The binder covered a largely helical surface of the Antitoxin Xre/MbcA/ParS-like toxin-binding domain-containing protein from Rhodanobacteraceae: a hydrophobic patch with polar and acidic edges, and the loop running out beside it. The binder was a 115-residue nanobody. Every structure and outcome here was computed, and none was measured at the bench.

Target sequence: MRQAVRSSKASDSLRNVSEELRGLDRVRDAAVQRAFSVLEEQHAAIAHLVIQSIGDRQRAARWMCMHQRAFGGRSAYDLLAEGDVDTVCDRLTANMPVPTIASQRDAAY

Starting binder sequence: QLQLVESGGGLVQAGGSMRLSCAASRNIEYLILGWHRQAPGKQRELVAKILGDWTKYADSVKGRFTISRDNTKNTVYLQMNSLKVEDTAVYYCAAGPVFEDDFYWGQGTQVTVSS

Modelled complex:
């Protein structure tokens, strides 16, 4: 007696879940890029600075969608939609130090 | 590396105006730029910062000071109006990239406001 080897129902079910999640990821990726195009039209300076800082447009577009603790768990888009440019730009400029002790660095010779 | 050179400081009477300049040794277009000041016996404090067209000011200078930049001259400015004796300090220009810790400072320019 010989039994055929089958894919388990768990394996087929996980493939279906994986395909569904990949489909949703593609829809999300398209929306992320469309949102960044809106940012480029509405806040060109912010869009440019995020691209320059991150190093590439696609990653910049994803950064704008990230939920961040500095934004109370919201995205930069949520803040901009409320007109809160200041909190987003504060986050972008957060690395500007306030010197406390001998922190000045010499210019290169 | 980045060199910053401040100019424009000096003595001015209360109520007067003064413009500080900070010339950078390379392109400033995508840098965080700012002015800080240190009064005698106090810690250095942020006065104004600018990124692209976005600006932020310390509460004590809002409405009186304006930070601006000219990318073609690699220069950032601080226009100071309605000066008060409390504005007396050494003013420092600062610049650095977004998301990085490499910030550069000028050597400072003295601003003295007399009553």
């Amino acid at each position: 007696m010989r039994q055929a080897v089958r894919s388990s129902k768990a394996s087929d079910s996980l493939r279906n879940v994986s395909e569904e999640l990949r489909g949703l990821d593609r829809v999300r990726d398209a929306a992320v890029q469309r949102a960044f195009s809106v940012l480029e039209e509405q806040h060109a300076a912010i869009a440019h600075l995020v691209i320059q800082s991150i190093g590439d447009r696609q990653r910049a577009a994803r950064w704008m969608c990230m939920h961040q603790r500095a934004f109370g768990g919201r995205s930069a888009y949520d803040l901009l939609a409320e007109g809160d440019v200041d909190t987003v730009c504060d986050r972008l400029t957060a690395n500007m130090p306030v010197p406390t002790i001998a922190s000045q660095r010499d210019a290169a010779y | 590396q980045l060199q910053l050179v401040e100019s424009g400081g000096g003595l001015v009477q209360a109520g007067g105006s003064m413009r500080l300049s900070c010339a950078a040794s390379r392109n400033i277009e995508y840098l965080i730029l700012g002015w800080h000041r240190q009064a005698p016996g106090k810690q250095r404090e942020l006065v104004a910062k600018i990124l692209g067209d976005w600006t932020k000011y310390a509460d004590s200078v809002k409405g009186r000071f304006t930070i601006s930049r000219d990318n073609t001259k690699n220069t950032v400015y601080l226009q100071m109006n309605s000066l008060k004796v409390e504005d007396t300090a050494v003013y420092y220009c600062a610049a650095g990239p977004v998301f990085e810790d490499d910030f550069y400072w000028g050597q400072g320019t003295q601003v003295t406001v007399s009553s």

Numbering is sequential along each chain and follows no antibody scheme. In the starting model, binder Y30 lay against target H48, L49 and Q52, while binder L51, V98 and F99 gathered around target L92. Binder K49, W54 and K56 faced the target helix bearing D86, D90 and T93, and framework side chains met the target loop beyond it. Both chains began with a P97 and a V98, so those names need care.

## Design 1: L51R

Carrying L51R, the binder was predicted to interact with the target far more weakly than the starting design, which remained the running best. In CDR2, L51 had rested against target L49, L92 and T93. The arginine variant could not be placed reliably, probably because a long, charged side chain was a poor match for that mostly nonpolar spot.

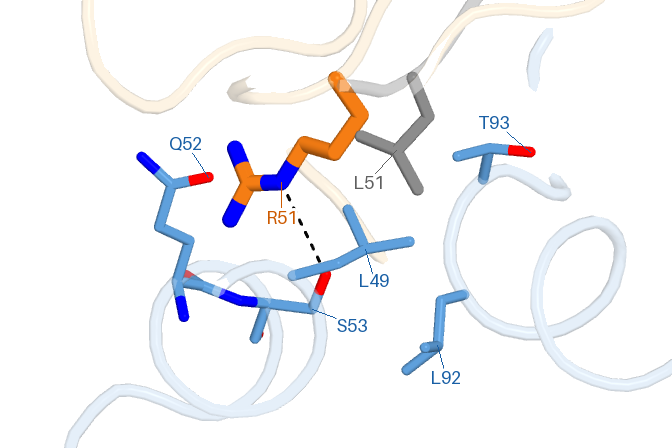
Binder L51R near target L49, L92 and T93, with the old side chain gray, the new one orange and target residues blue. Only one of the repeated predictions is pictured each time, with dashes for its possible hydrogen bonds; the text counts only contacts that most of the models share.

## Design 2: V98L

In terms of predicted binding, V98L was an improvement, and it became the running best. This CDR3 valine had touched target S53 and L92. Leucine kept both, reached target L49 and V50, and made a backbone hydrogen bond to S53, so it seemed to fill more of the patch.

The binder shifted, bringing its Y30 onto target A44 and A45 and its I32 onto target L49. Among the costs was the salt bridge from binder K49 to target D90.

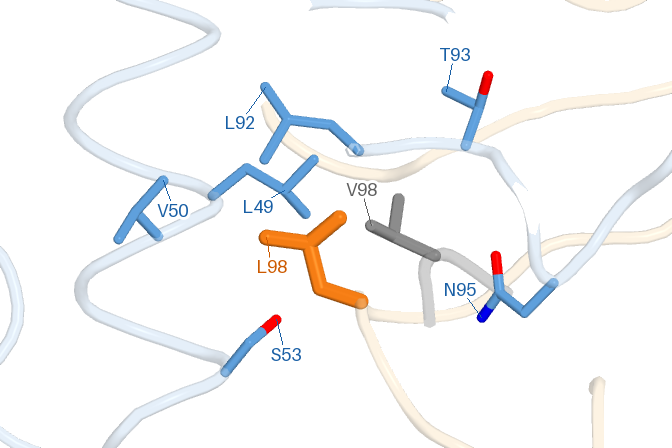
Binder V98L among target L49, V50, S53 and L92.

## Design 3: Y30G

The computed effect of Y30G was much weaker binding than in the running best. The CDR1 tyrosine had lain across target A44, A45 and H48, and without it no dependable arrangement emerged. Glycine removes the ring and loosens the backbone, and either could have unsettled this edge of the interface.

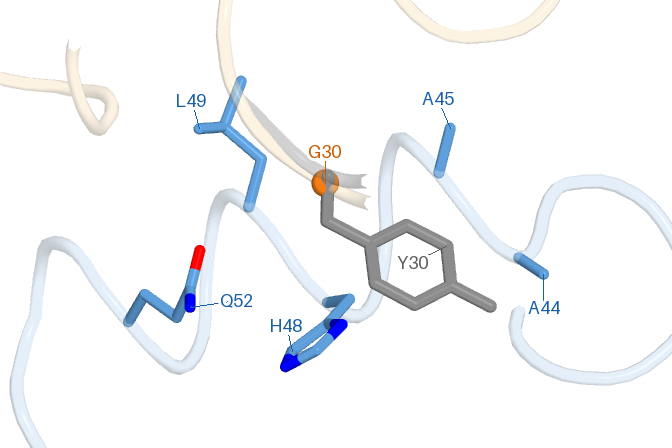
Binder Y30G, laid onto the earlier design's pose, beside target A44, A45 and H48.

## Design 4: G52N

The G52N variant was expected to be far less able to bind than the running best. G52 in CDR2 had only grazed target A45, and the variant's placement was uncertain, so the contacts explain little. There may have been no room for a side chain, or the turn may have needed glycine's backbone freedom.

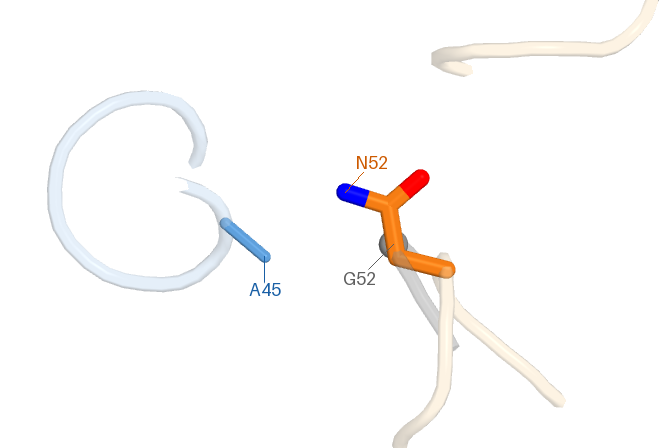
Binder G52N next to target A45.

## Design 5: K56Y

For K56Y, modelled binding was far lower than for the running best. K56 in CDR2 had leaned on target D90 and formed a salt bridge with it. Tyrosine cannot supply that positive charge, which plausibly explains why the variant found no convincing position on the target.

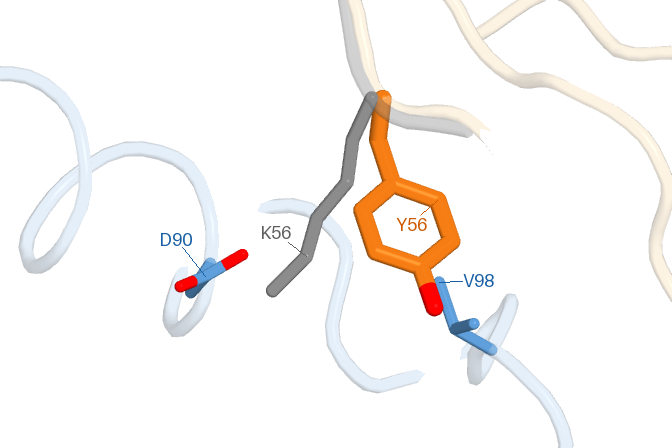
Binder K56Y, laid onto the earlier design's pose, with target D90 and V98.

## Design 6: P97K

With P97K, the binder formed a stronger predicted interaction than the running best, and the mutation was carried forward with V98L. The CDR3 proline had offered a backbone hydrogen bond to target N95. Lysine instead lay along target Q52 and S53, while binder L98 picked up a backbone hydrogen bond to N95 and a contact with target W63. No salt bridge appeared, so the benefit may have come from lysine's reach and a less constrained loop.

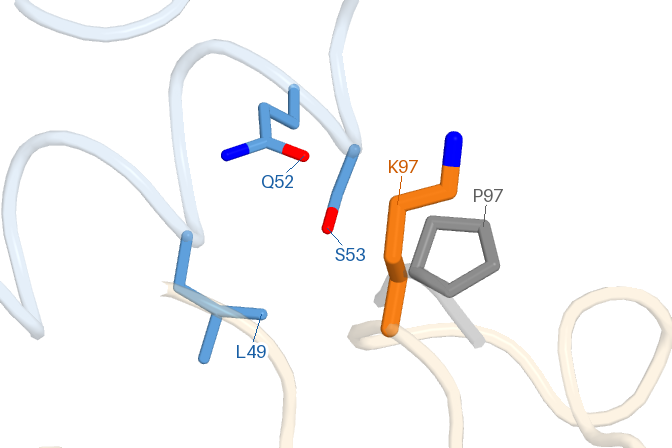
Binder P97K alongside target L49, Q52 and S53.

## Design 7: Y30G with K97 present

In predicted binding, Y30G was a large step backward from the new running best. Tyrosine's contacts with target A45 and H48 gave way to a faint approach to target Q52 and S53. As the binder moved, its I32, L51 and K97 left target L49, A45 and Q52, respectively. Gains elsewhere, including binder F99 against target W63, apparently did not compensate.

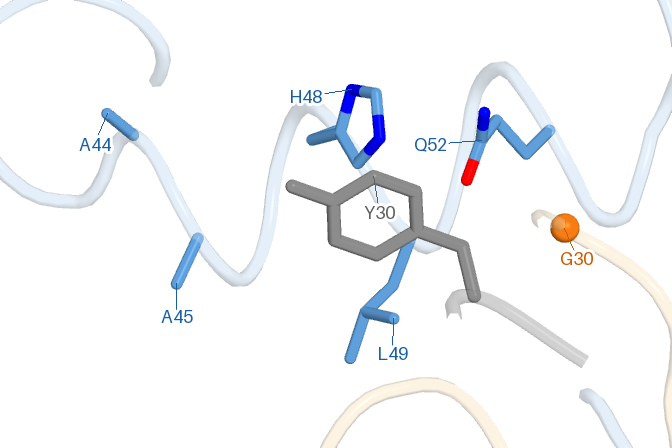
Binder Y30G with target A45, H48 and Q52.

## Design 8: F99L

The expected effect of F99L was that binding became much weaker than in the running best. F99 in CDR3 had covered target S53 and I54, whereas leucine reached only I54. Its neighbors suffered too: binder K97 left target S53, and binder L98 lost both its backbone hydrogen bond to S53 and its contact with target W63. The ring may have helped seat this whole stretch.

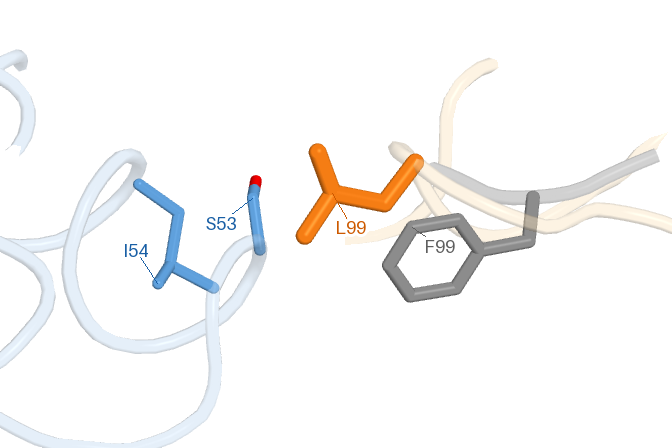
Binder F99L near target S53 and I54, with the old binder laid onto the new pose.

## Design 9: Y30S

The Y30S variant was predicted to be far less able to bind than the running best. Serine merely brushed target Q52, leaving target A45 and H48 behind, and the binder shifted and shed the same neighboring contacts as with glycine. Since serine is less flexible than glycine, this pointed to the missing ring as the main trouble in this background.

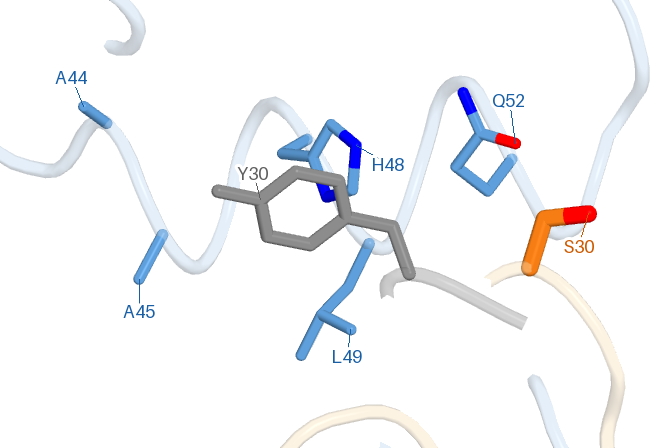
Binder Y30S facing target A45, H48 and Q52.

## Design 10: Y30G, G96A and L98V

For Y30G, G96A and L98V together, computed binding was higher than for the running best, and all three were carried forward with K97. G30 gave up tyrosine's hold on target A45 and H48. In CDR3, A96 skimmed target N95 and M96 where glycine had skimmed target L49. Binder V98 sat against target S53, I54 and L92, without leucine's wider reach or backbone hydrogen bonds.

The binder settled differently, with its E29 on target Q52, its L51 on target S53 and its F99 on target W63. This arrangement apparently did not need the tyrosine, although the comparison could not credit any single mutation.

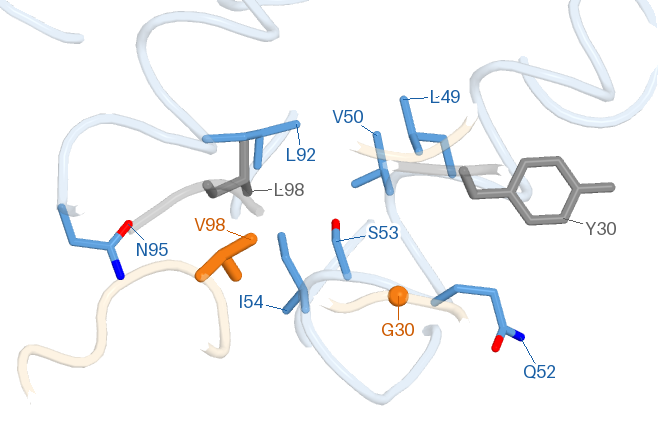
Binder L98V and Y30G with target Q52, S53, I54 and L92.

## Design 11: E29H, A96L and V98N

Carrying E29H, A96L and V98N, the binder had a far weaker modelled interaction than the running best. E29 in CDR1 had hydrogen-bonded to target H48 and rested on target Q52, and histidine hardly met either. L96 made contact with target N95. N98 exchanged valine's nonpolar contacts for hydrogen bonds to target S53, N95 and the L92 backbone.

The binder moved, and its F99 left target W63 and L92. Burying an amide in a hydrophobic patch may have cost more than the new bonds repaid, but the three mutations were not separated.

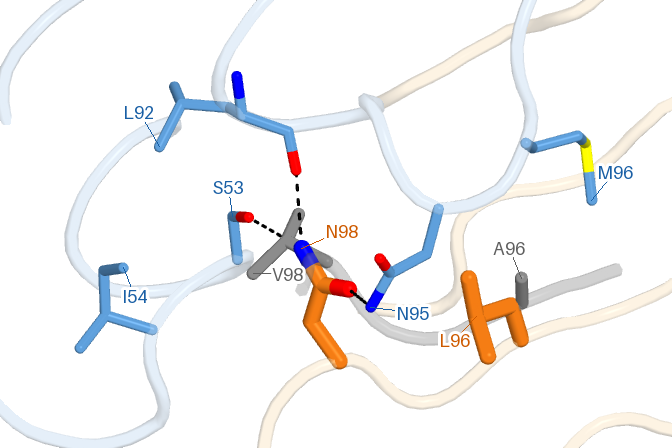
Binder V98N and A96L among target S53, L92, N95 and M96.

## Design 12: V98L with G30, A96 and K97 present

In terms of predicted binding, V98L was a large step backward from the running best. Leucine retained target S53 and L92 but missed target I54, and binder L51 lost touch with S53. The same mutation had helped in design 2, which suggests that the preferred side chain here depended on the surrounding loops and how they sat on the target.

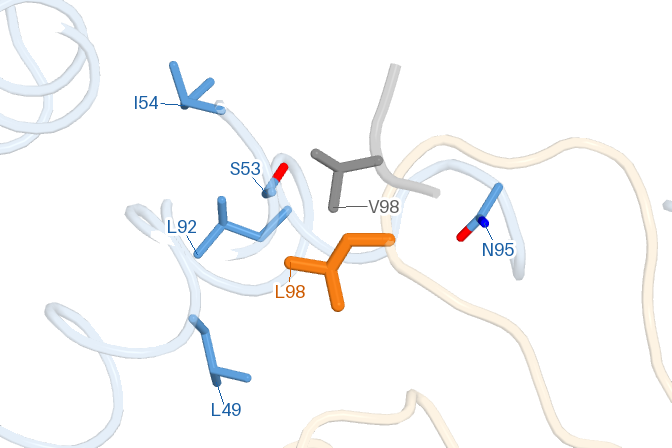
Binder V98L beside target S53, I54 and L92.

## Design 13: F99V

The modelled effect of F99V was weaker binding than in the running best. Phenylalanine had spanned target I54, W63 and L92, while valine, presumably too short, kept only I54. The binder also shifted, taking its framework L46 and its K56 away from the target loop.

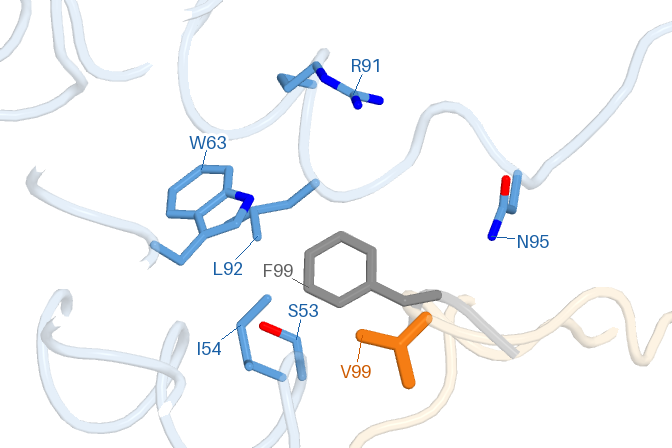
Binder F99V with target I54, W63 and L92.

## Design 14: I32T, A94V and E100D

The variant with I32T, A94V and E100D was expected to bind far less well than the running best. In CDR1, threonine still met target T93 and M96, though with a more polar surface than isoleucine. In CDR3, V94 pressed closer to target M96 than alanine had, while D100 lacked E100's backbone hydrogen bond to target N95.

The binder shifted, losing its L46 contact with target M96 and its K49 hydrogen bond to that residue's backbone. A disturbed fit around the methionine is plausible, but no one mutation can be blamed.

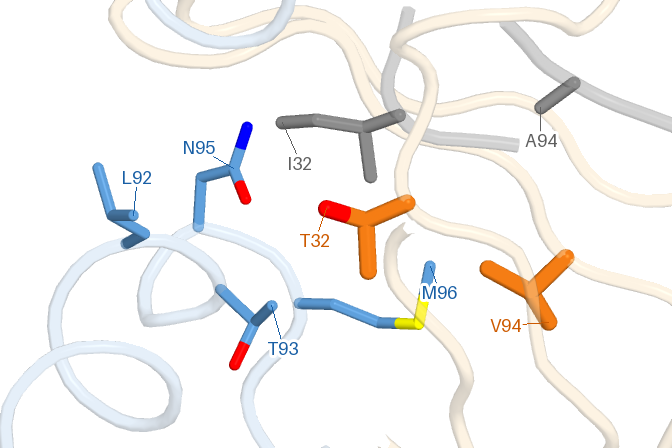
Binder I32T and A94V around target T93 and M96.

## Design 15: F99R

For F99R, predicted binding was far lower than for the running best. Arginine only glanced off target I54 and N95, abandoning the ring's seat on target I54, W63 and L92. A positive charge was probably unwelcome on this hydrophobic surface, particularly with target R59 and R91 nearby.

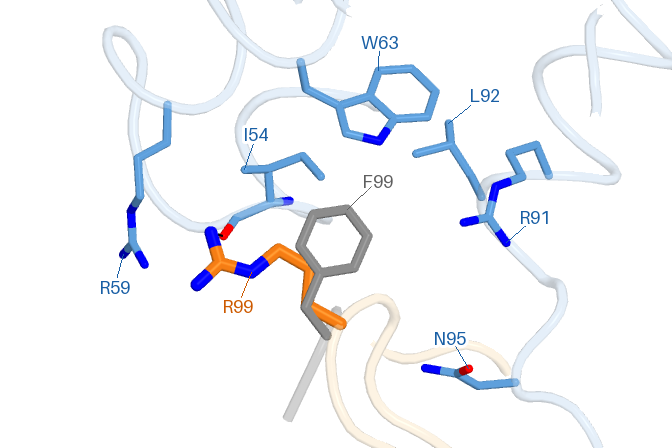
Binder F99R amid target I54, R59, W63, R91 and L92.

## Design 16: F99M

With F99M, the computed interaction was weaker than that of the running best. Methionine preserved the contacts with target W63 and L92 and made a backbone hydrogen bond to target N95, but both it and binder V98 lost target I54. A flexible hydrophobic chain seemed only a partial substitute for the broad, flat ring.

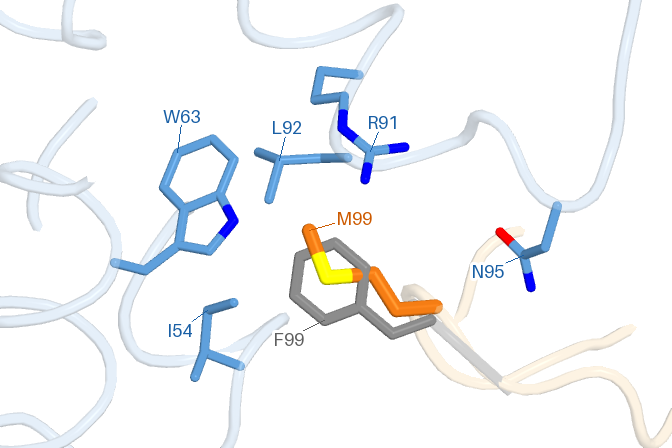
Binder F99M near target I54, W63, L92 and N95.

## Design 17: V98I

In modelled binding, V98I was a step backward from the running best. Isoleucine touched target S53, I54 and L92 just as valine had, but binder F99 came away from I54. The extra carbon may have crowded the neighboring ring.

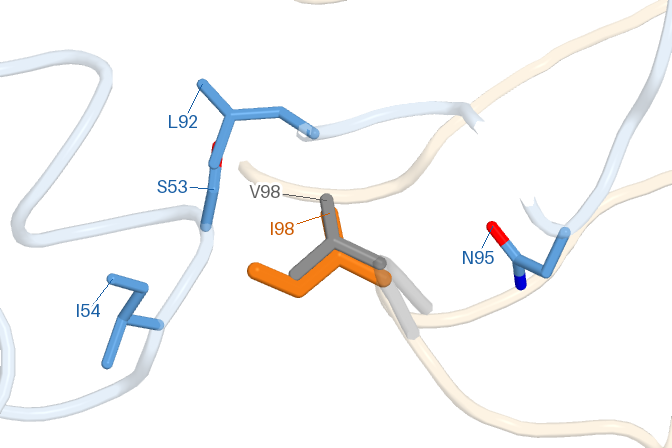
Binder V98I beside target S53, I54 and L92.

## Design 18: G30R

The predicted effect of G30R was weaker binding than in the running best. Arginine lay against target Q52, which glycine had scarcely reached, and the framework gained contacts with the target loop. However, binder L51 left target S53 and binder V98 left target I54, suggesting that contact at the rim came at the center's expense.

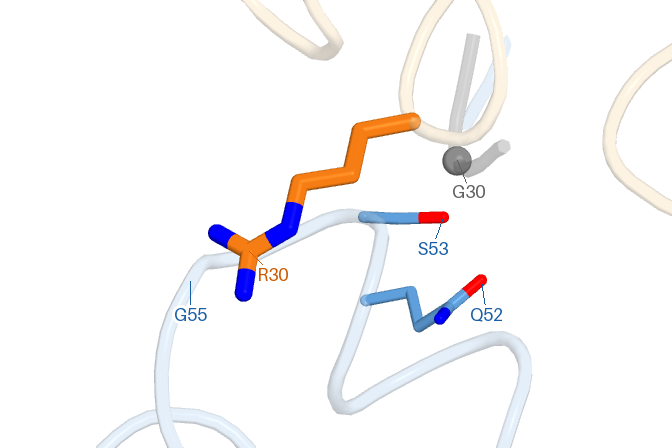
Binder G30R next to target Q52, S53 and G55.

## The overall best and what the target favors

Design 10 was the best of the series, with far better predicted binding than the start. It differed by Y30G, G96A and P97K, position 98 having returned to valine, and its interface was modelled with confidence.

Final binder sequence: QLQLVESGGGLVQAGGSMRLSCAASRNIEGLILGWHRQAPGKQRELVAKILGDWTKYADSVKGRFTISRDNTKNTVYLQMNSLKVEDTAVYYCAAAKVFEDDFYWGQGTQVTVSS

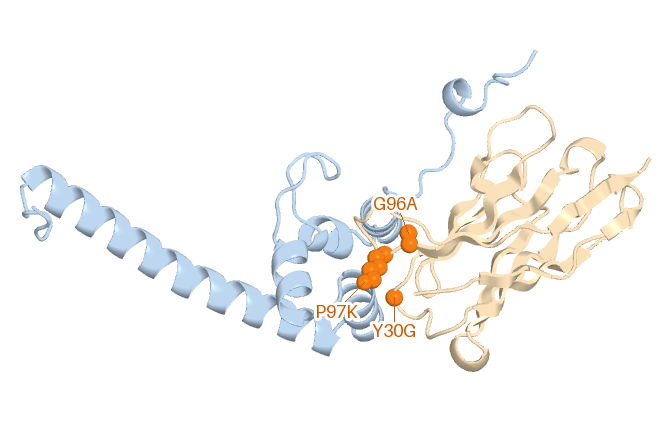
The whole final complex, with the target pale blue, the binder pale orange and side chains that differ from the start as orange spheres.

The predictions favor a closely fitted hydrophobic center, with binder L51, V98 and F99 covering target L49, S53, I54, W63 and L92. Phenylalanine outranked every replacement tried at binder position 99. At position 98, valine suited the final arrangement, whereas leucine suited the starting background.

Around that center, they favor keeping binder K56 opposite target D90, glycine at binder position 52 and lysine over proline at 97. The final model also placed binder I32, L46, K49 and F103 around target M96, with hydrogen bonds from binder E29 to target H48, binder W54 to target D86, and the CDR3 backbone to target N95. Those contributions were not tested individually.

The predictions argue against arginine at binder positions 51 and 99, smaller side chains at 99, and added bulk at 30 or 98 in the final arrangement. They also argue against removing Y30 alone while the binder carries L98. Positions 30 and 98 are best chosen together with their neighbors, since a mutation's predicted value at 98 reversed when the surrounding loops changed.